# Tuning an antibody Fv against a glutamine amidotransferase domain-containing protein

The target, a glutamine amidotransferase domain-containing protein from Methanocorpusculaceae: MTVAIFWDSKMTFHRLVEDSACPCEAVTPLLLSAPFYRGKYTGVIIPTGFGNTSYSKLLPALRACSGRIERYLEEGGRLLVFGAADASPNRYDWLPVDVEYHFAFGEHCLDVDTSSPRTSIFDGYDLTNFATDGWFETYEGKPLATAENGCPVLIECPIGKGTLLLASTHEYPSCTFLKKFSEGDAVSF

The starting Fv: VH: QVQLQQSGAELAKPGASVNLSCKASGYTSTKRRRHWVKQRPGQGLEWIGYISLAIDQISYNQQFKDKATLTADKSSSTAYMQLSRLTYEDSSVYYCARRDREENVSVSVLHVWGTGTTVTVSS VL: DVLMTQIPLSLPVSLGDQASISCRSSQNLSFSGGHTRLEWYLQKPGQSPKLLIYKVSNRFSGVPDRFSGSGSGTDFTLKISRVEAEDLGVYYCFQSRPGGRTFGSGTKLEIK

Predicted complex (target, then binder):
Amino acid sequence: MTVAIFWDSKMTFHRLVEDSACPCEAVTPLLLSAPFYRGKYTGVIIPTGFGNTSYSKLLPALRACSGRIERYLEEGGRLLVFGAADASPNRYDWLPVDVEYHFAFGEHCLDVDTSSPRTSIFDGYDLTNFATDGWFETYEGKPLATAENGCPVLIECPIGKGTLLLASTHEYPSCTFLKKFSEGDAVSF
Amino acid sequence: QVQLQQSGAELAKPGASVNLSCKASGYTSTKRRRHWVKQRPGQGLEWIGYISLAIDQISYNQQFKDKATLTADKSSSTAYMQLSRLTYEDSSVYYCARRDREENVSVSVLHVWGTGTTVTVSS
Amino acid sequence: DVLMTQIPLSLPVSLGDQASISCRSSQNLSFSGGHTRLEWYLQKPGQSPKLLIYKVSNRFSGVPDRFSGSGSGTDFTLKISRVEAEDLGVYYCFQSRPGGRTFGSGTKLEIK
Repeated sequence: MTVAIFWDSKMTFHRLVEDSACPCEAVTPLLLSAPFYRGKYTGVIIPTGFGNTSYSKLLPALRACSGRIERYLEEGGRLLVFGAADASPNRYDWLPVDVEYHFAFGEHCLDVDTSSPRTSIFDGYDLTNFATDGWFETYEGKPLATAENGCPVLIECPIGKGTLLLASTHEYPSCTFLKKFSEGDAVSF
Repeated sequence: QVQLQQSGAELAKPGASVNLSCKASGYTSTKRRRHWVKQRPGQGLEWIGYISLAIDQISYNQQFKDKATLTADKSSSTAYMQLSRLTYEDSSVYYCARRDREENVSVSVLHVWGTGTTVTVSS
Repeated sequence: DVLMTQIPLSLPVSLGDQASISCRSSQNLSFSGGHTRLEWYLQKPGQSPKLLIYKVSNRFSGVPDRFSGSGSGTDFTLKISRVEAEDLGVYYCFQSRPGGRTFGSGTKLEIK
């Protein structure tokens, strides 16, 4: 079992995945853009801030490999994408679904669909006052957690054999979620 | 840049059905939502519905739920609309539309449009 | 459903006039306390519609600065500061609030 995090450098999130679940591969924008790059993962995570060019060079690489991302999902891959942390409307244009994200840090009372195992992402957190980096205003798929303004902060999009998760949560996922997210068959990237 | 290719004009009798197609092509993702819009001669635009090819979701305007049936073929990036039980009021130009990734606008906007398919219902 | 009403239905002008087109929704279009998804489209004779304005007031790429959008809640306005011949056609507002999408009734801008 190997989870990849796509980001410019190693961060606390890589350590959290390794301590909670499985080996974590750091995949930089440069590596992601390389024609020889190949990976095989049980899940892929794209952290908060990927769409803010002051924080990361990742967005151009994501756009360049949008076809690989789509194939990874169609073939059974799991992909967790956090908030872009940018107000521009085009930061998710590399995904095969239509989604619009509103960037606004704030705390919210969340209504969570506890019937879904994906909502274990919230285990151990106070759902009456949960930090988010915004919400989704237009989306495809099933909302799993919704702020009091009626907008989701966690969405599940089944794509082919795989799953896309969109999250505007500010907090790291729970250990329980990361264990479950890392389980199953690895998919070629 | 994505382009939308619509099927040719249709001539049909009242009570019949017609099938319209809208194929997306280009180097951007071709599986994004395909919207359908009706325009009767000299009349305004009416939103019919959309289909998401990526997750196979469909949304209809309530007024069209019993008139239009939306389907898609992911492999060819083609959306289809069947119009059933045709009447003279179904004589219209039918457009398909979607968002283009290359434009820096909201995902909800309709900025790539097909040239339309004319349906004429005549006895 | 959200009804979208446009006024006037027909707006005869002389070239160089200022034009003002109103669009009213039956429900508040504010979404999430943030962005309002209200767009303006122009359809010239024999052509597909073209996007002019999105999110109430943002001009789409290539749209001249003589076009401006404004409004909030249920009341929205498109203004043309000086009408030119290429501006003639039918203008539609469009709302895309989650749960439904509706075009306005249309306003024909024509030479008197």

The site is acidic, with target Glu70 and Glu74 on a helix and Asp93, Asp98, Glu100, Glu137 and Glu140 across loops and strands. Binder residues are marked VH or VL, unmarked residues are the target's, and numbering is sequential along each chain. All structures and outcomes here are computed, not measured by experiment. Each mutant is built on and compared with the parent sequence, the best design so far.

## CDR-H1, CDR-L1 and their neighbours

Problem: In the starting design, VH Arg32 pairs with Asp98 and hydrogen-bonds to the Asp93 and Leu95 backbone, while VL Arg37 engages Glu100, Glu137 and Thr138. Is VH R32Y/VL R37I a gain or a loss for binding?

Solution: A predicted loss. The mutant cannot be placed reliably on the target. Losing two positive charges at an acidic site may be why, though neither swap is isolated.

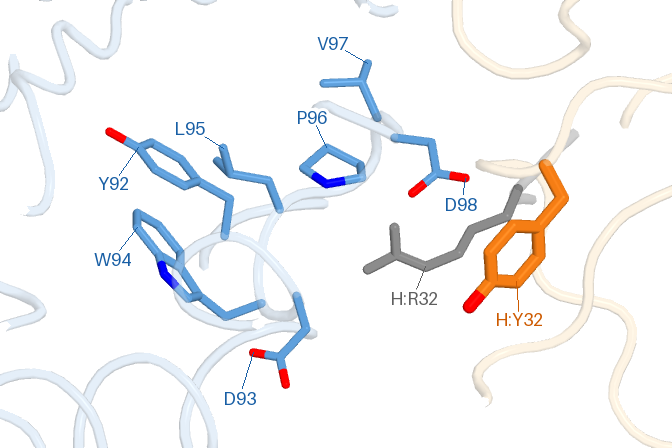
VH R32Y near target Asp93, Leu95 and Asp98, with the old side chain gray, the new one orange and target residues blue. Only one of the repeated predictions is pictured each time, with dashes for its possible hydrogen bonds; only those that persist from model to model count as bonds in the text.

Problem: VL Ser32 only grazes Trp135, Glu137, Asn149 and Cys151. True or false: VL S32A changes binding very little.

Solution: True, as modelled, and the parent sequence stays. The alanine rests against Trp135 and Asn149, while elsewhere VH Lys31 loses its salt bridge to Glu74.

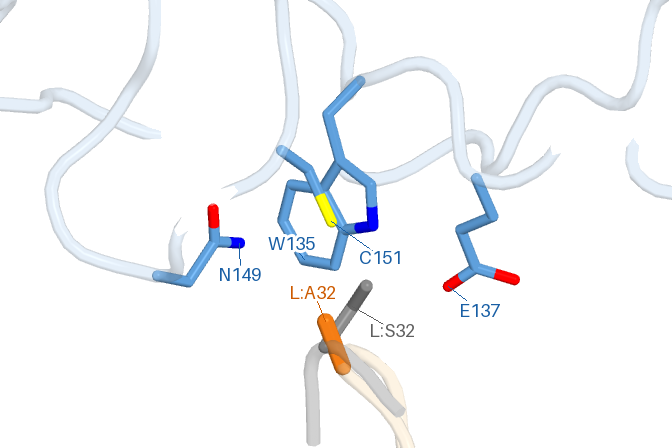
VL S32A near target Trp135 and Asn149.

Problem: VH Ser52 hydrogen-bonds to Glu140, and VH Arg99 has no lasting contact. Does VH S52P/R99E give the target a stronger partner?

Solution: No, a weaker one is predicted, with no dependable binding mode. Proline lacks the hydroxyl, and glutamate may be repelled by nearby acids.

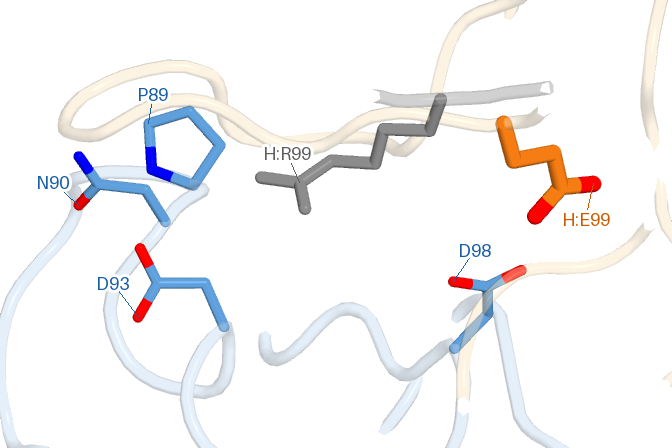
VH R99E, overlaid on the parent's pose, near target Asp93 and Asp98.

Problem: VH Lys31 forms salt bridges with Glu70 and Glu74. Where does VH K31R belong: stronger binder, weaker binder or no change?

Solution: Stronger binder, by prediction, and the swap is carried forward. Arginine keeps both bridges, and VH Arg101 gains one to Asp93. The broader guanidinium group may suit the helix's acids better.

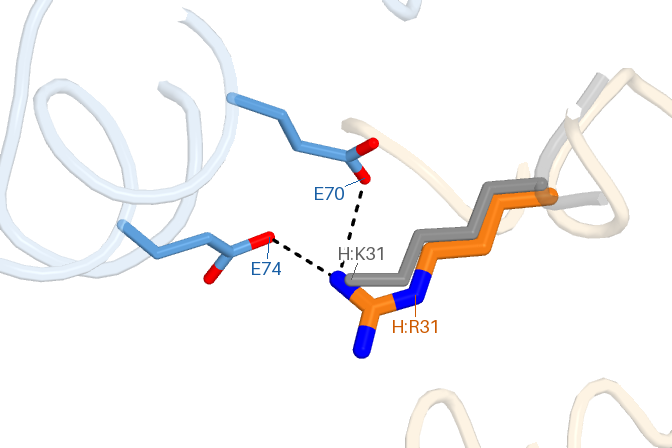
VH K31R near target Glu70 and Glu74.

Problem: VH Arg33 bridges Asp98 and Glu140 and hydrogen-bonds to the Tyr139 backbone. Is VH R33Q likely to hurt the interaction?

Solution: Yes, it is predicted to hurt badly. No convincing complex forms, suggesting that a neutral amide cannot replace the positive charge between these acids.

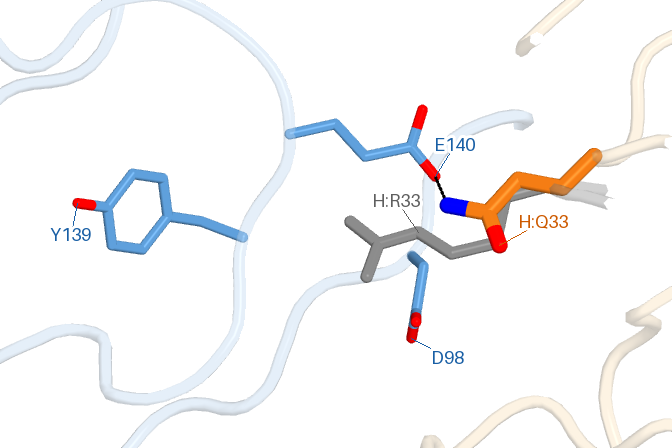
VH R33Q near target Asp98, Tyr139 and Glu140.

## CDR-H3, CDR-H2 and the surrounding loops

Problem: VH Arg101 pairs with Asp93, VH Val107 lies against Val99, Glu100 and Thr138, and VL Ser32 brushes Glu137. Is VH R101K/VH V107P/VL S32P a gain or a loss?

Solution: A computed gain, and all three swaps join the parent sequence. VH Lys101 touches Asp93 without a salt bridge, VH Pro107 meets Glu100, and VL Pro32 nestles against Trp135, Asn149 and Cys151. Glu137 trades VL Arg37 for a hydrogen bond with the VL Gly33 backbone. The prolines may steady their loops, but no single swap can take the credit.

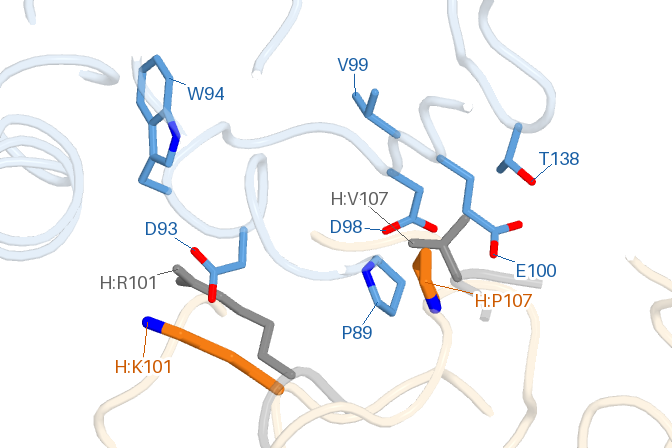
VH V107P/R101K near target Asp93, Val99, Glu100 and Thr138.

Problem: VH Ser52 and VH Ser106 hydrogen-bond to Glu140 and Glu100 respectively, while VH Ser108 has no regular partner. True or false: VH S52T/S106I/S108D changes binding very little.

Solution: False; predicted binding deteriorates sharply, and the placement becomes uncertain. Added bulk, a lost hydroxyl or the new negative charge could each contribute.

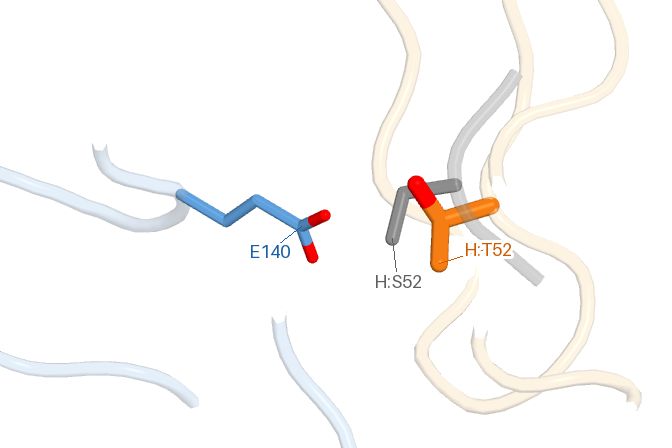
VH S52T near target Glu140.

Problem: VH Gln57 hydrogen-bonds to the Gly141 backbone, and VL Arg37 holds Glu100 and Thr138. Does VH Q57R/VL R37K give the target a stronger partner?

Solution: No, a far weaker one in the model, without a trustworthy pose. Extra positive charge apparently cannot stand in for well-placed hydrogen bonds.

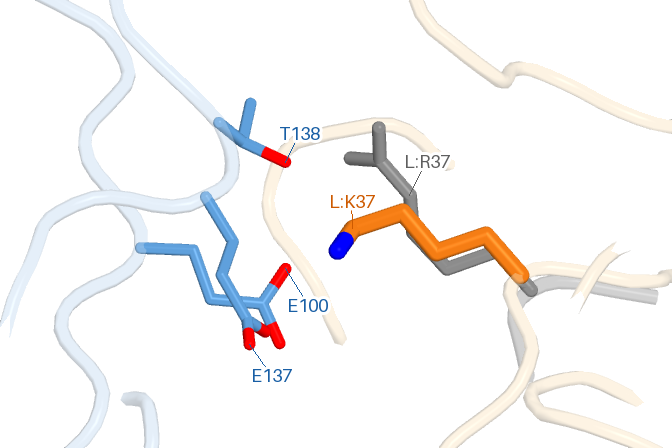
VL R37K near target Glu100, Glu137 and Thr138.

Problem: VH Arg33 bridges Asp98 and Glu140, VH Ala54 rests on Pro96, and VH Asn104 hydrogen-bonds to Asn90. Is VH R33L/A54V/N104V a stronger binder, a weaker binder or no change?

Solution: A much weaker binder, as computed. VH Val54 adds contact with Val97 and Ile159, but VH Val104 lets go of Asn90, and VH Leu33 lies against both acids without balancing their charge. The polar losses probably outweigh the new packing.

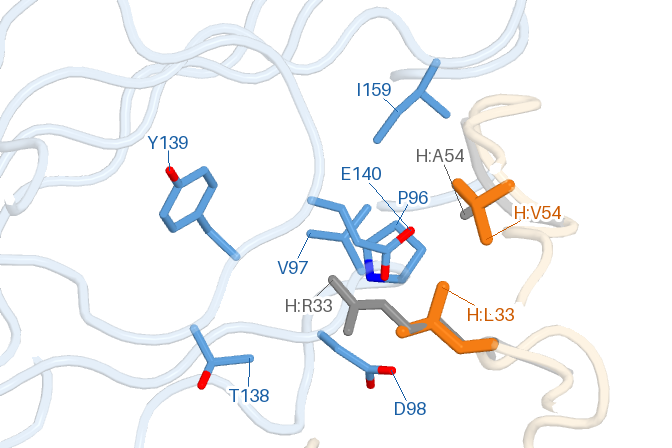
VH A54V/R33L near target Pro96, Asp98, Glu140 and Ile159.

Problem: VH Ile55 contacts Glu140 and Ile159, and VL Pro32 sits against Trp135, Asn149 and Cys151. Is VH I55V/VL P32R likely to hurt the interaction?

Solution: Yes, a severe loss is predicted, with no settled arrangement on the target. Valine may fall short, or arginine may fit poorly where proline sits.

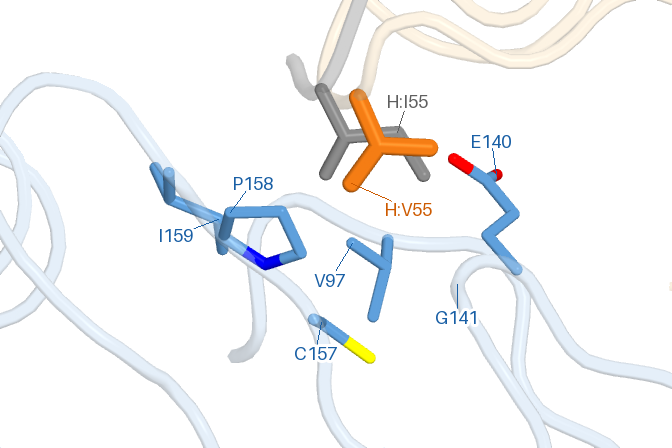
VH I55V near target Glu140, Cys157 and Ile159.

## The target's loop backbone and the Glu137 strand

Problem: VH Arg32 pairs with Asp98 and bonds to the backbone of Asp93, Leu95 and Val97, while VL Pro98 skims Glu137. Is VH R32I/VL P98K a gain or a loss?

Solution: A loss, by prediction. VH Ile32 hardly reaches Asp98, and VL Lys98 finds no stable partner. CDR-H3 gains contacts, but others vanish, including a salt bridge from VH Lys74 to Glu74. The missing arginine network is a plausible cause, though not an isolated one.

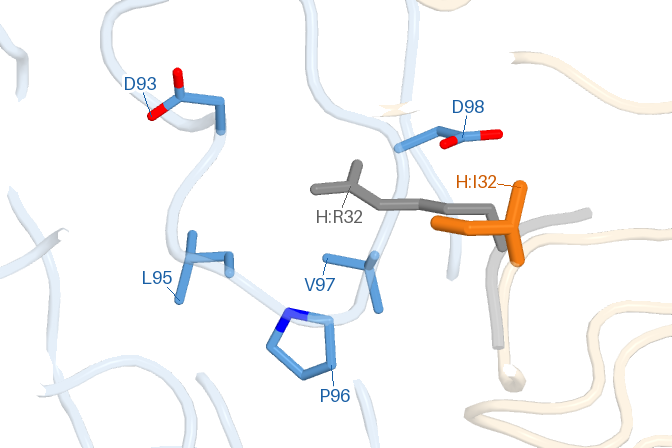
VH R32I near target Asp93, Leu95, Val97 and Asp98.

Problem: VH Gln57 bonds to the Gly141 backbone. True or false: VH Q57P changes binding very little.

Solution: False; modelled binding deteriorates greatly, and no reliable pose emerges. Proline probably removes that hydrogen bond and may distort CDR-H2.

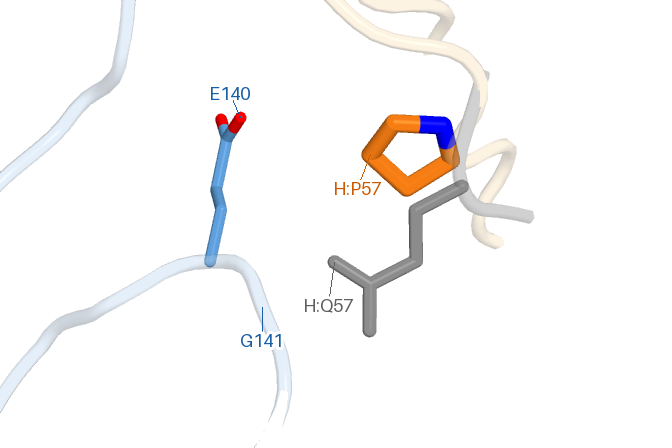
VH Q57P near target Glu140 and Gly141.

Problem: VH Pro107 touches Glu100, and VL Pro32 covers the Trp135 patch. Does VH P107V/VL P32N give the target a stronger partner?

Solution: No, a weaker one is expected. Valine touches more, spanning Asp98, Val99, Glu100 and Thr138, but asparagine only brushes Asn149 and Gly150. Glu137 regains VL Arg37 while losing VL Phe31 and VL Gly33. At least one proline seems to matter, through fit or stiffness.

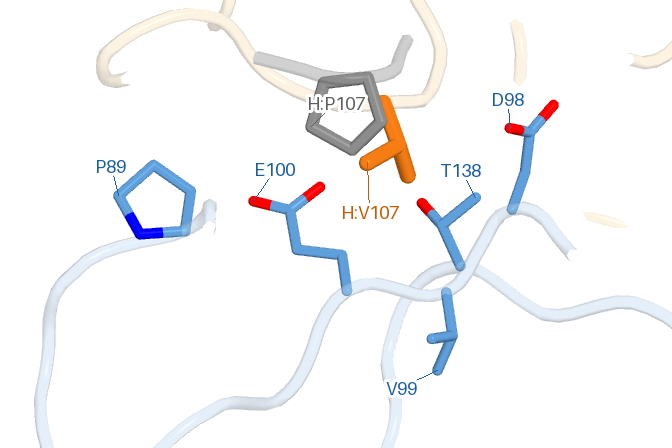
VH P107V near target Asp98, Val99, Glu100 and Thr138.

Problem: VL His35 scarcely meets Glu137, while VL Arg37 pairs with Glu100 and hydrogen-bonds to Thr138. Which bin takes VL H35N/R37Y: stronger binder, weaker binder or no change?

Solution: A much stronger predicted binder, which becomes the parent sequence. Both new residues hydrogen-bond to Glu137, and the tyrosine lies across Glu100, Glu137 and Thr138. VH Ile55 gains Cys157 and VL Pro98 gains Tyr139, although VH Arg33 loses its Glu140 salt bridge and Tyr139 hydrogen bond. A closer fit around Glu137 appears to outweigh the lost charge pairing.

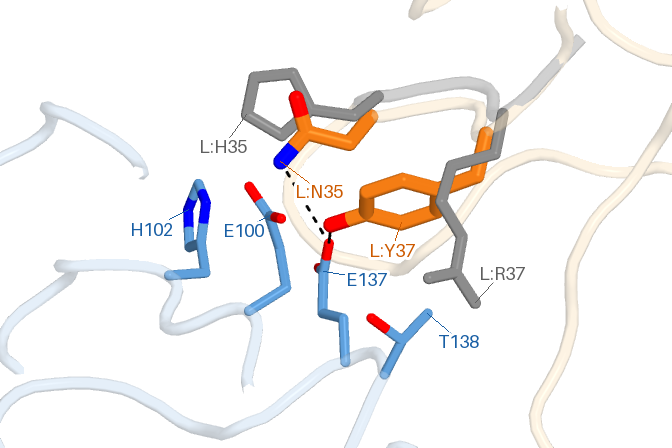
VL H35N/R37Y near target Glu100, Glu137 and Thr138.

## CDR-H1 between Glu70 and Glu140

Problem: VH Arg31 now pairs with Glu70, and VH Arg33 pairs with Asp98 while touching Glu140. Is VH R31S/R33Q likely to hurt the interaction?

Solution: Yes, the prediction is that it hurts. Serine only grazes Pro96, leaving Glu70 to VH Lys74. Glutamine touches Asp98 and hydrogen-bonds to Glu140, which probably cannot make up for the lost charges.

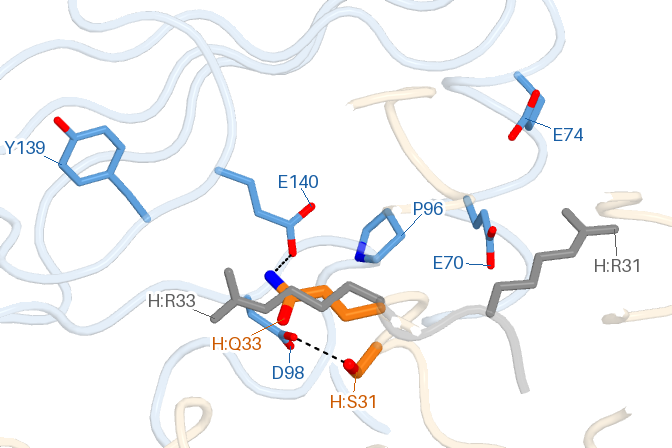
VH R31S/R33Q near target Glu70, Pro96, Asp98 and Glu140.

Problem: VH Arg31, VH Arg32 and VH Arg33 together engage Glu70, Asp98, Glu140 and the loop backbone around Leu95. Is VH R31F/R32Q/R33T a gain or a loss?

Solution: A modelled loss. Phenylalanine leans on Glu70 and threonine hydrogen-bonds to Glu140, but glutamine makes no lasting contact. Stripping this loop of its salt bridges is the likely reason.

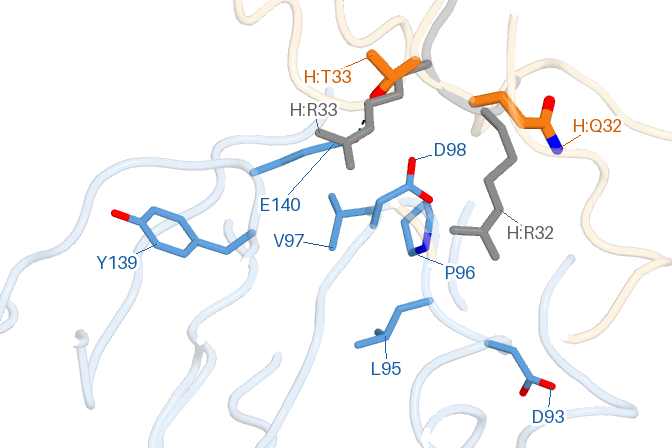
VH R32Q/R33T near target Asp93, Asp98 and Glu140.

## The whole interface

The best design carries VH K31R/R101K/V107P and VL S32P/H35N/R37Y. It is predicted to bind far better than the start, and its interface is modelled with confidence.

Its sequence: VH: QVQLQQSGAELAKPGASVNLSCKASGYTSTRRRRHWVKQRPGQGLEWIGYISLAIDQISYNQQFKDKATLTADKSSSTAYMQLSRLTYEDSSVYYCARRDKEENVSPSVLHVWGTGTTVTVSS VL: DVLMTQIPLSLPVSLGDQASISCRSSQNLSFPGGNTYLEWYLQKPGQSPKLLIYKVSNRFSGVPDRFSGSGSGTDFTLKISRVEAEDLGVYYCFQSRPGGRTFGSGTKLEIK

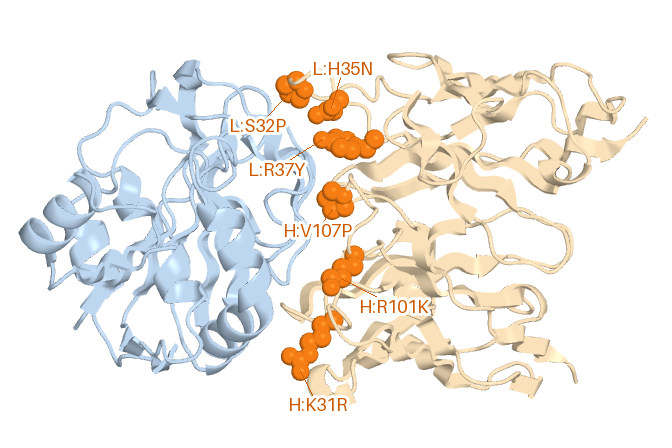
The final complex, with the target pale blue, the binder pale orange and side chains that differ from the start as orange spheres.

The predictions favor arginines across CDR-H1: VH Arg31 for Glu70, VH Arg32 for Asp98 and the adjacent backbone, and VH Arg33 between Asp98 and Glu140. Single swaps support the choices at VH 31 and VH 33. In CDR-H2, the favored design keeps hydrogen bonds from VH Ser52 to Glu140 and from VH Gln57 to Gly141, with VH Ala54 and VH Ile55 supplying nonpolar packing.

Around Glu100 and Glu137, the predictions favor fit over added charge. VH Pro107 meets Glu100, VL Pro32 covers the Trp135 patch, and VL Asn35 and VL Tyr37 hydrogen-bond to Glu137, although these gains come only in groups. They argue against neutral replacements for the CDR-H1 arginines, against proline at VH 57 and, more tentatively, against new acidic side chains in CDR-H3.